The target was an S-protein homolog from Spirurina, or possibly one domain of it: MMIISKWFLLCIVVGWTIKQSDTRKRRILNEITLINSVGRNLKLRCQSILTDLRDQWLEPDEKFTFSFHDFDRGNLHFWCDAYGLKHFDEHFDIFGESAPSDVNITWILHRDGLYMNDADLPFFSWWSWQSFF

The starting design was a helical minibinder of 81 residues: MTEKERKQELFAEIFLKALEKEPPKFQRIFMRFYQLLRRGEFEAAEAYEASLSPEERKKLRRFMNRAAQELAMRILRARRQ

Modelled complex:
């Protein structure tokens, strides 16, 4: 009768746990929609290190939607430059860094700030730092 | 500590860390803009920003928006936990 060492059983369990915890690289299809709710024409240019979506011209209430897979570090961060909001252009994150990395995000550009999804209050106001000074 | 004071401390922490990494020329631009905001002189702050070169103006707005977004992210993370 062979006695199985508890160390042998521990190694089997640890090996199975390691194999089952071996994370396979998941390809997540992310989708971002940006909506022009400013009431005037906008130019929007969104990009990551790997991807430049180039100039997008949005009439009032138009949307821009794009999808990407976040399997390389170059697509872990998207940002936009928006032109025509006010007297100044705006630069902001829309995915990663100072923005959430949710699978689906809708960003709504208003005159007072940037809104996330269907929120009643802005994610931040273009001049939100005024309340901090 | 009031909610306003807590927000001011959080915001100062965020932008002071980020400002450390910037060249001295930008640090001076930011500090001048910041002083106007602290005094509540928002029209003067806007005029100062408009007096900057296009590149300096874009960098200043990026810097300010990033700090505001980071504060928003801290609030969002707290709510999600």
């Amino acid at each position: 009768m062979m006695i199985i060492s508890k160390w042998f059983l521990l190694c089997i369990v640890v090996g199975w746990t390691i194999k089952q915890s071996d994370t396979r690289k998941r390809r997540i299809l992310n989708e971002i929609t940006l909506i022009n709710s400013v009431g005037r024409n906008l130019k929007l240019r969104c990009q990551s290190i790997l991807t430049d979506l180039r100039d997008q011209w949005l009439e009032p209430d138009e949307k821009f939607t794009f999808s990407f897979h976040d399997f390389d570090r170059g697509n872990l961060h998207f940002w936009c430059d928006a032109y025509g909001l006010k007297h100044f252009d705006e630069h902001f994150d829309i995915f990663g860094e100072s923005a959430p990395s949710d699978v689906n995000i809708t960003w709504i550009l208003h005159r007072d700030g940037l809104y996330m999804n269907d929120a009643d209050l802005p994610f931040f106001s273009w001049w939100s730092w005024q309340s901090f000074f | 500590m009031t909610e306003k004071e807590r927000k001011q401390e959080l915001f100062a922490e965020i932008f002071l860390k980020a400002l450390e990494k910037e060249p001295p020329k930008f640090q001076r631009i930011f500090m001048r803009f910041y002083q106007l905001l602290r005094r509540g002189e928002f029209e003067a702050a806007e005029a100062y920003e408009a007096s900057l070169s296009p590149e300096e103006r874009k960098k200043l707005r990026r810097f300010m928006n990033r700090a505001a977004q980071e504060l928003a992210m801290r609030i969002l993370r707290a709510r999600r936990q």

The site combined an aromatic stretch near the target's C terminus (Phe123, Phe124, Trp127, Trp129, Phe132 and Phe133) with an acidic surface that included Glu90, Asp93 and Asp102. Binder helix 4 reached both, while helices 1 and 2 met the aromatic tail. All structures and binding effects described here were predicted by computation, not measured.

A50D was predicted to be beneficial for binding relative to the starting design. Neither alanine nor aspartate at this helix 3 position kept a contact with the target, so local contacts did not explain the gain. Elsewhere, binder Lys4 came to rest against target Phe133 and hydrogen-bonded to its backbone. This mutant became the working design.

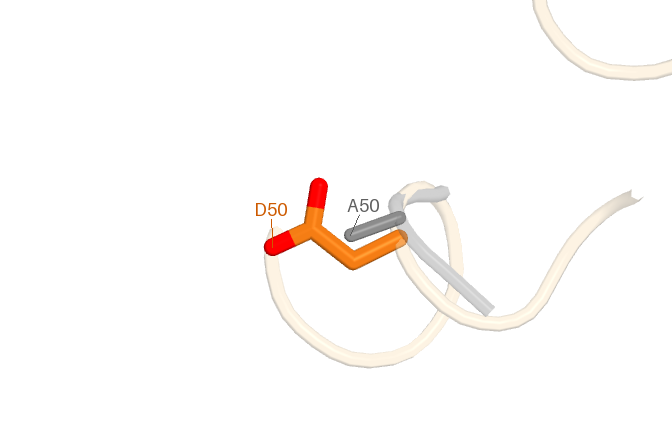
A50D, with the old binder laid onto the new pose and no target residue near enough to draw; close-ups show old side chains in gray, new ones in orange and target residues in blue. Throughout, dashed lines are the polar contacts of just the one model drawn; the description keeps to bonds found in a majority of the models.

For L60R+R61Y, the computed binding outlook was strongly negative, and the pair was dropped. Binder Arg61 had formed a salt bridge with target Glu90 and lain against Trp127, whereas binder Leu60 had no lasting contact. The mutant could not be placed reliably. Loss of the charge pair was a plausible cause, although a new arginine at position 60 might also have disturbed the binder's own packing.

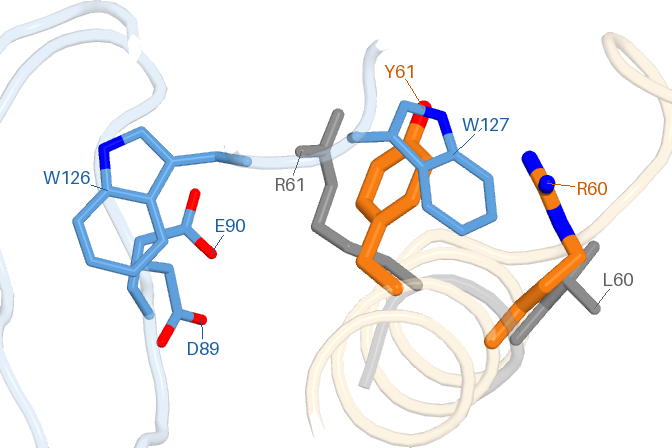
L60R+R61Y laid onto the earlier pose, with target Asp89, Glu90, Trp126 and Trp127.

F33W+A68G was expected to weaken binding greatly and was not kept. Binder Ala68 had sat against target Phe124 and Trp129, while binder Phe33 made no persistent contact in the working design. No dependable complex emerged. Glycine removes a methyl group and tends to destabilize helices, but its effect was not separated from that of the bulkier tryptophan.

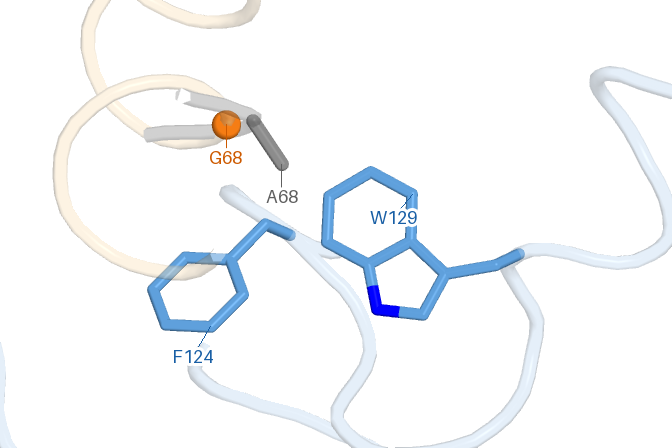
A68G beside target Phe124 and Trp129.

Applied to the working design, R38H+R66S+Q69E strongly disfavored predicted binding and was discarded. Binder Arg38 had only grazed target Phe133, but binder Arg66 had paired with target Asp93, and binder Gln69 had hydrogen-bonded to the backbone of target Asp93 and Ser98. The mutant's position was uncertain. Removing a positive charge and adding a negative one near that aspartate may have made the surfaces repel.

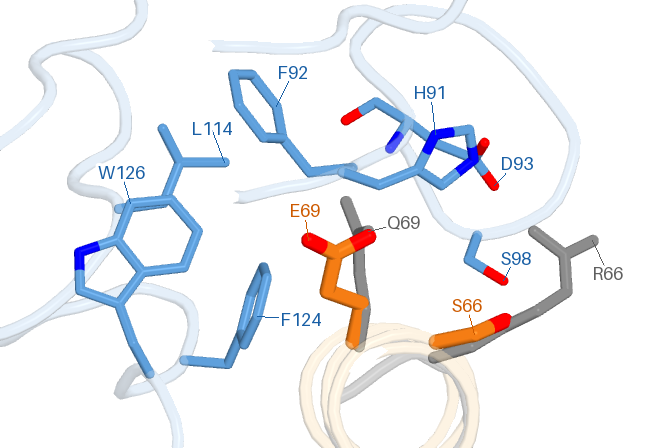
R66S and Q69E laid onto the earlier pose, with target residues including Asp93, Ser98 and Phe124.

The mutant E3K+E49M+Q69N was classed as enhancing predicted affinity and became the working design. Binder Glu3 and Glu49 had lacked stable contacts; now Lys3 formed a salt bridge with target Asp120, and Met49 laid its flexible, nonpolar side chain against target Trp127 and Trp129. The shorter binder Asn69 kept the backbone hydrogen bond to target Ser98 but gave up Asp93, Phe123 and Phe124. The binder also shifted, bringing its Lys7 into a salt bridge with target Asp120 and parting its Arg62 from target Asp81. No single substitution could be credited.

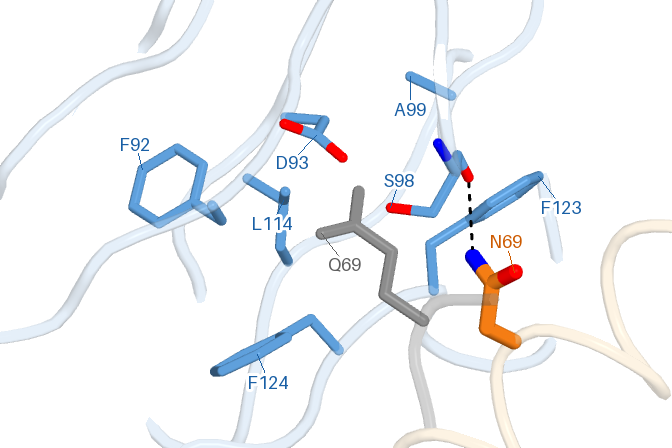
Q69N among target residues including Asp93, Ser98, Phe123 and Phe124.

K7D+F42P+R61K was predicted to be highly detrimental to binding and was rejected. Binder Lys7 had paired with target Asp120, and binder Phe42 had contacted target Gln130 and Phe133. Binder Arg61 had engaged target Glu90, the Trp126 backbone and nearby aromatic rings. With no credible pose for the mutant, charge repulsion, a proline in helix 3 and loss of arginine's broad, hydrogen-bonding tip all remained possible causes.

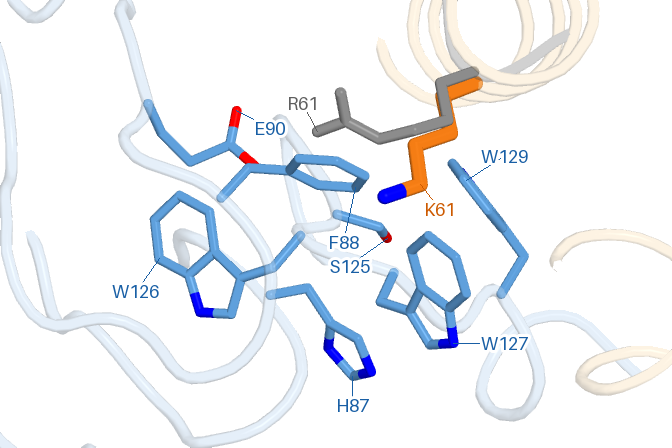
R61K laid onto the earlier pose, with target residues including Phe88, Glu90, Trp126 and Trp127.

The modelled binding outlook for N65Q was strongly negative, so the asparagine stayed. Binder Asn65 had nestled among target Phe124, Ser125 and Trp129, hydrogen-bonding to the serine's backbone and to the tryptophan. Glutamine offers the same amide one methylene farther out, yet it gave no reliable complex. This suggested that side-chain length mattered closely here.

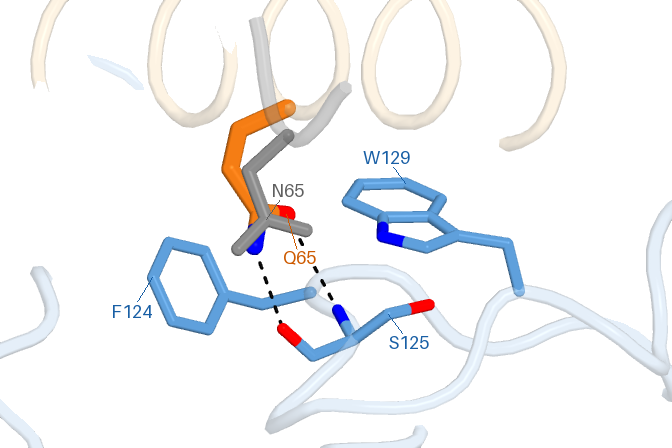
N65Q beside target Phe124, Ser125 and Trp129.

K4L was expected to weaken binding sharply and was set aside. Binder Lys4 had leaned on target Phe133 and hydrogen-bonded to its backbone, and the mutant had no well-defined placement. Leucine can pack but has no side-chain donor, so the polar link to the target's C-terminal residue probably mattered.

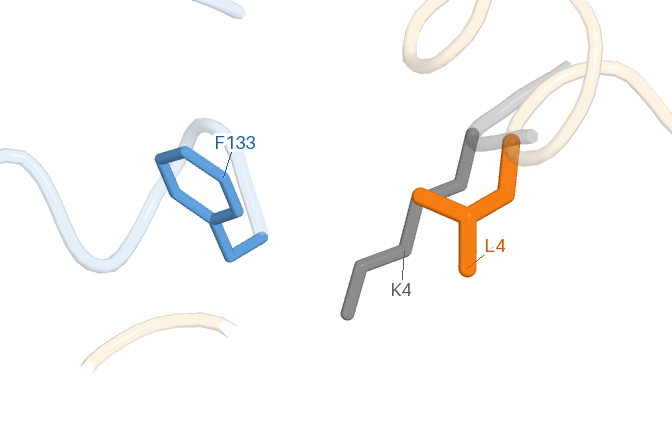
K4L laid onto the earlier pose, with target Phe133.

Introduced into the working design, K7V+N65V heavily disfavored computed binding and was not retained. The resulting complex was uncertain. Valine could reproduce neither the salt bridge from binder Lys7 to target Asp120 nor the hydrogen bonds from binder Asn65 to target Ser125 and Trp129. N65Q had already shown position 65 to be sensitive, though this pair did not isolate it.

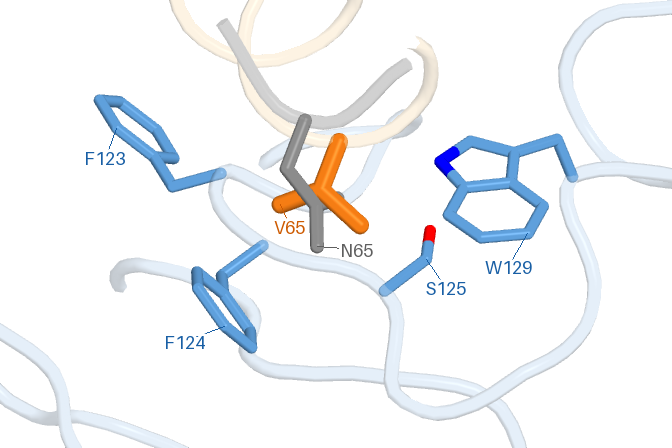
N65V laid onto the earlier pose, with target Phe123, Phe124, Ser125 and Trp129.

The mutant Q8Y+D50V was classed as greatly reducing predicted affinity and was dropped. Binder Tyr8 touched target Phe133 but lacked the glutamine's hydrogen bond to its backbone. Binder position 50, which by now lay against target Trp127, met His87 instead. Binder Met49, Arg57 and Arg61 also lost that tryptophan, and new contacts from binder Glu46 to target Lys86 and His87 apparently did not compensate.

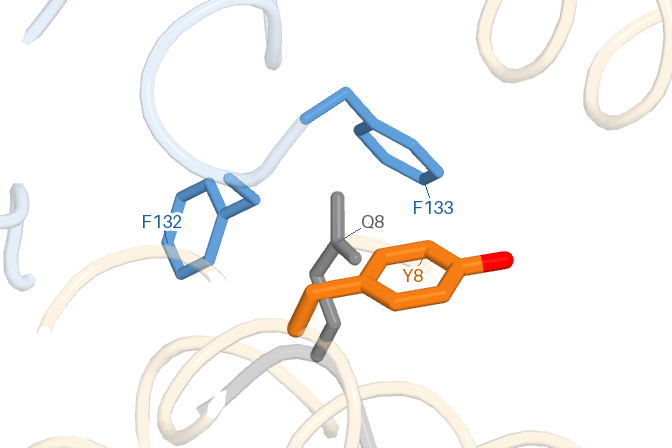
Q8Y beside target Phe132 and Phe133.

Relative to the working design, K3G+K4Q+R61K was computed to be very detrimental to binding and was discarded. The original residues had made polar contacts with target Asp120, Phe133 and Glu90, respectively, and the mutant yielded no trustworthy pose. Both mutants containing R61K had now fared poorly, but each carried other substitutions that could have been responsible.

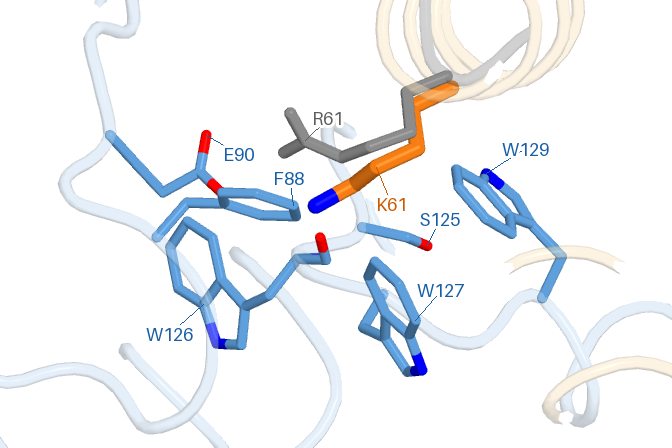
R61K laid onto the earlier pose, with target residues including Glu90, Trp126, Trp127 and Trp129.

For K7G+M49K, the predicted binding outlook was strongly negative, and neither substitution was kept. The binder could not be positioned with confidence. Glycine removed the side chain that had reached target Asp120 and Leu121, while lysine put a charge where methionine had covered target Trp127 and Trp129. Either change could have cost nonpolar packing.

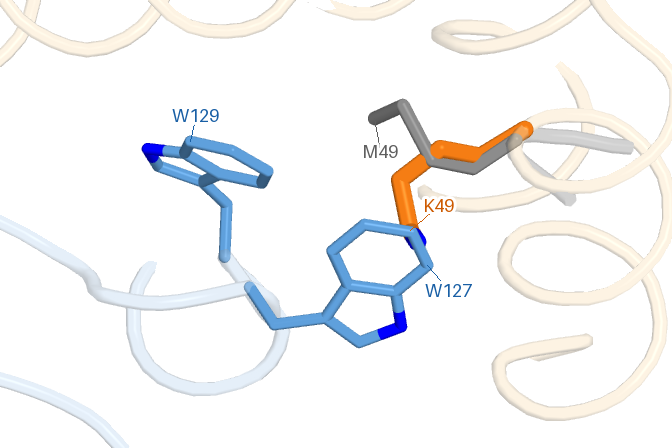
M49K laid onto the earlier pose, with target Trp127 and Trp129.

M64I+N65R was expected to weaken binding severely and was rejected. Both original residues had contacted target Trp129, and no convincing arrangement was found without them. Arginine was probably too long for the asparagine's niche, in keeping with the glutamine and valine mutants, although the branched isoleucine may have contributed.

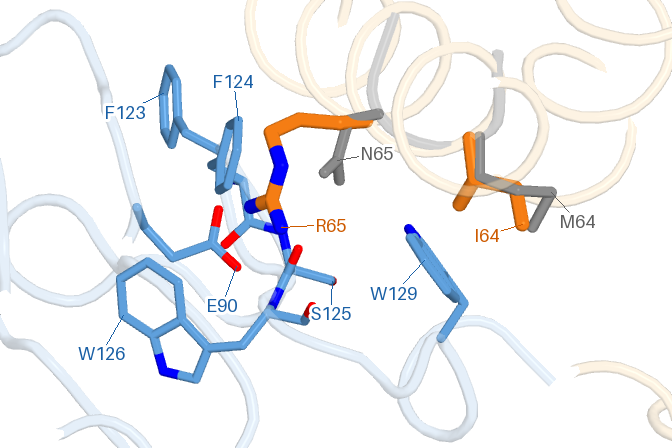
M64I+N65R laid onto the earlier pose, with target residues including Phe124, Ser125 and Trp129.

Applied to the working design, K7Y+L10I favored predicted binding and was carried forward. Binder Tyr7 replaced the salt bridge to target Asp120 with a hydrogen bond and stayed against Leu121. Binder position 10 remained out of steady contact, and binder Gln8 regained a backbone hydrogen bond to target Phe132. A positive charge at position 7 thus appeared dispensable. Unlike aspartate, valine or glycine, tyrosine offered both reach and a hydrogen-bond donor, although none of these was tested alone.

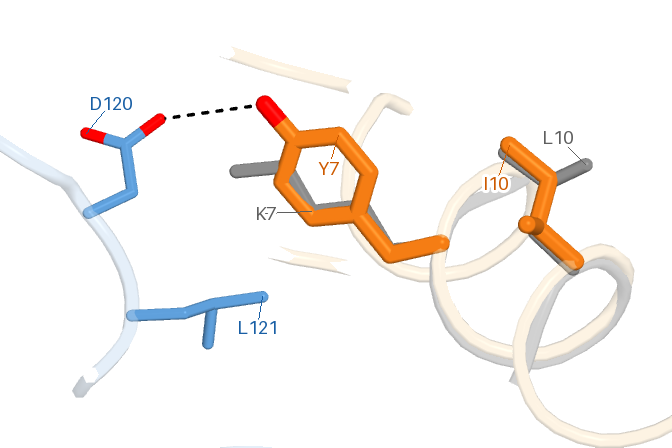
K7Y+L10I with target Asp120 and Leu121.

The mutant Q8L+E13R was classed as greatly reducing modelled affinity and was not adopted. Binder Gln8 had hydrogen-bonded to the backbone of target Phe132 and Phe133, which a leucine side chain cannot do, whereas binder Glu13 had no regular partner on the target. The mutant's binding mode was unresolved.

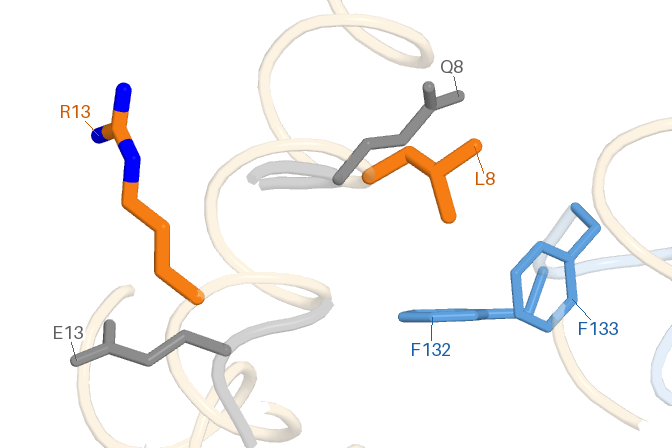
Q8L+E13R with target Phe132 and Phe133.

E13R+F26L was predicted to be beneficial for binding and joined the working design. Neither position held a target contact before or after, so the gain had no direct explanation. Binder Glu46 gained a hydrogen bond to target Ser128, and binder Leu37 met target Trp129 as binder Met49 left it. Hydrogen bonds from binder Tyr7 to target Asp120 and from binder Gln8 to target Phe133 were lost, though the glutamine now rested against that phenylalanine. Tolerance of E13R here pointed to Q8L as the likelier cause of the preceding loss.

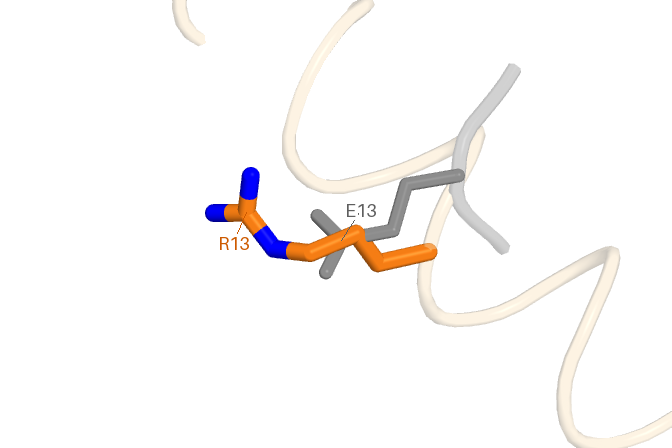
E13R, with no target residue near enough to draw.

That mutant was the best design overall. It carried E3K+K7Y+L10I+E13R+F26L+E49M+A50D+Q69N, had a confidently modelled interface and was predicted to bind far better than the starting design.

Its sequence was: MTKKERYQEIFARIFLKALEKEPPKLQRIFMRFYQLLRRGEFEAAEAYMDSLSPEERKKLRRFMNRAANELAMRILRARRQ

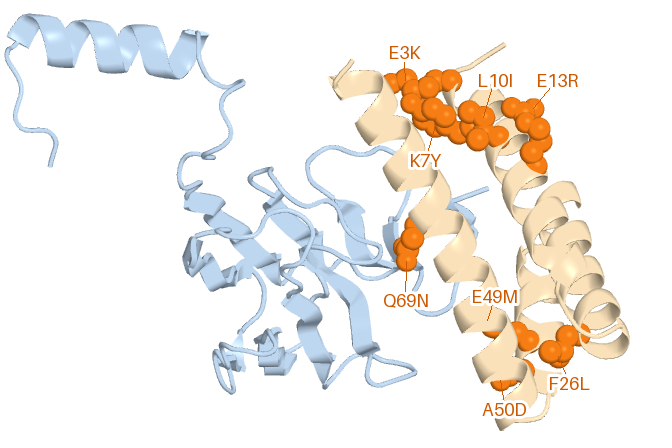
The final complex, with the target in pale blue, the binder in pale orange and side chains that differ from the start as orange spheres.

Taken together, the predictions favored a binder that covered the target's aromatic tail with nonpolar side chains. Binder Phe11, Phe33, Leu37, Phe42, Met64 and the small Ala68 gathered around target Trp129, Phe132 and Phe133, while binder Met49 and Asp50 lay against target Trp127. They also favored polar side chains that reached the target's backbone: lysine at binder position 4, asparagine at 65 and, less directly supported, glutamine at 8 and a neutral amide at 69. Binder Lys3, Arg61, Arg79 and Arg80 matched target Asp120, Glu90, Asp118 and Asp102, respectively, and binder position 7 accepted lysine or tyrosine.

The clearest changes to avoid were lengthening binder Asn65 and replacing binder Lys4 with leucine. Combined substitutions argued more tentatively against acidic residues facing target Asp93 or Asp120, glycine or proline in the contacting helices, lysine at binder position 49, replacement of binder Gln8 or Arg61, and changes that drew the binder away from target Trp127.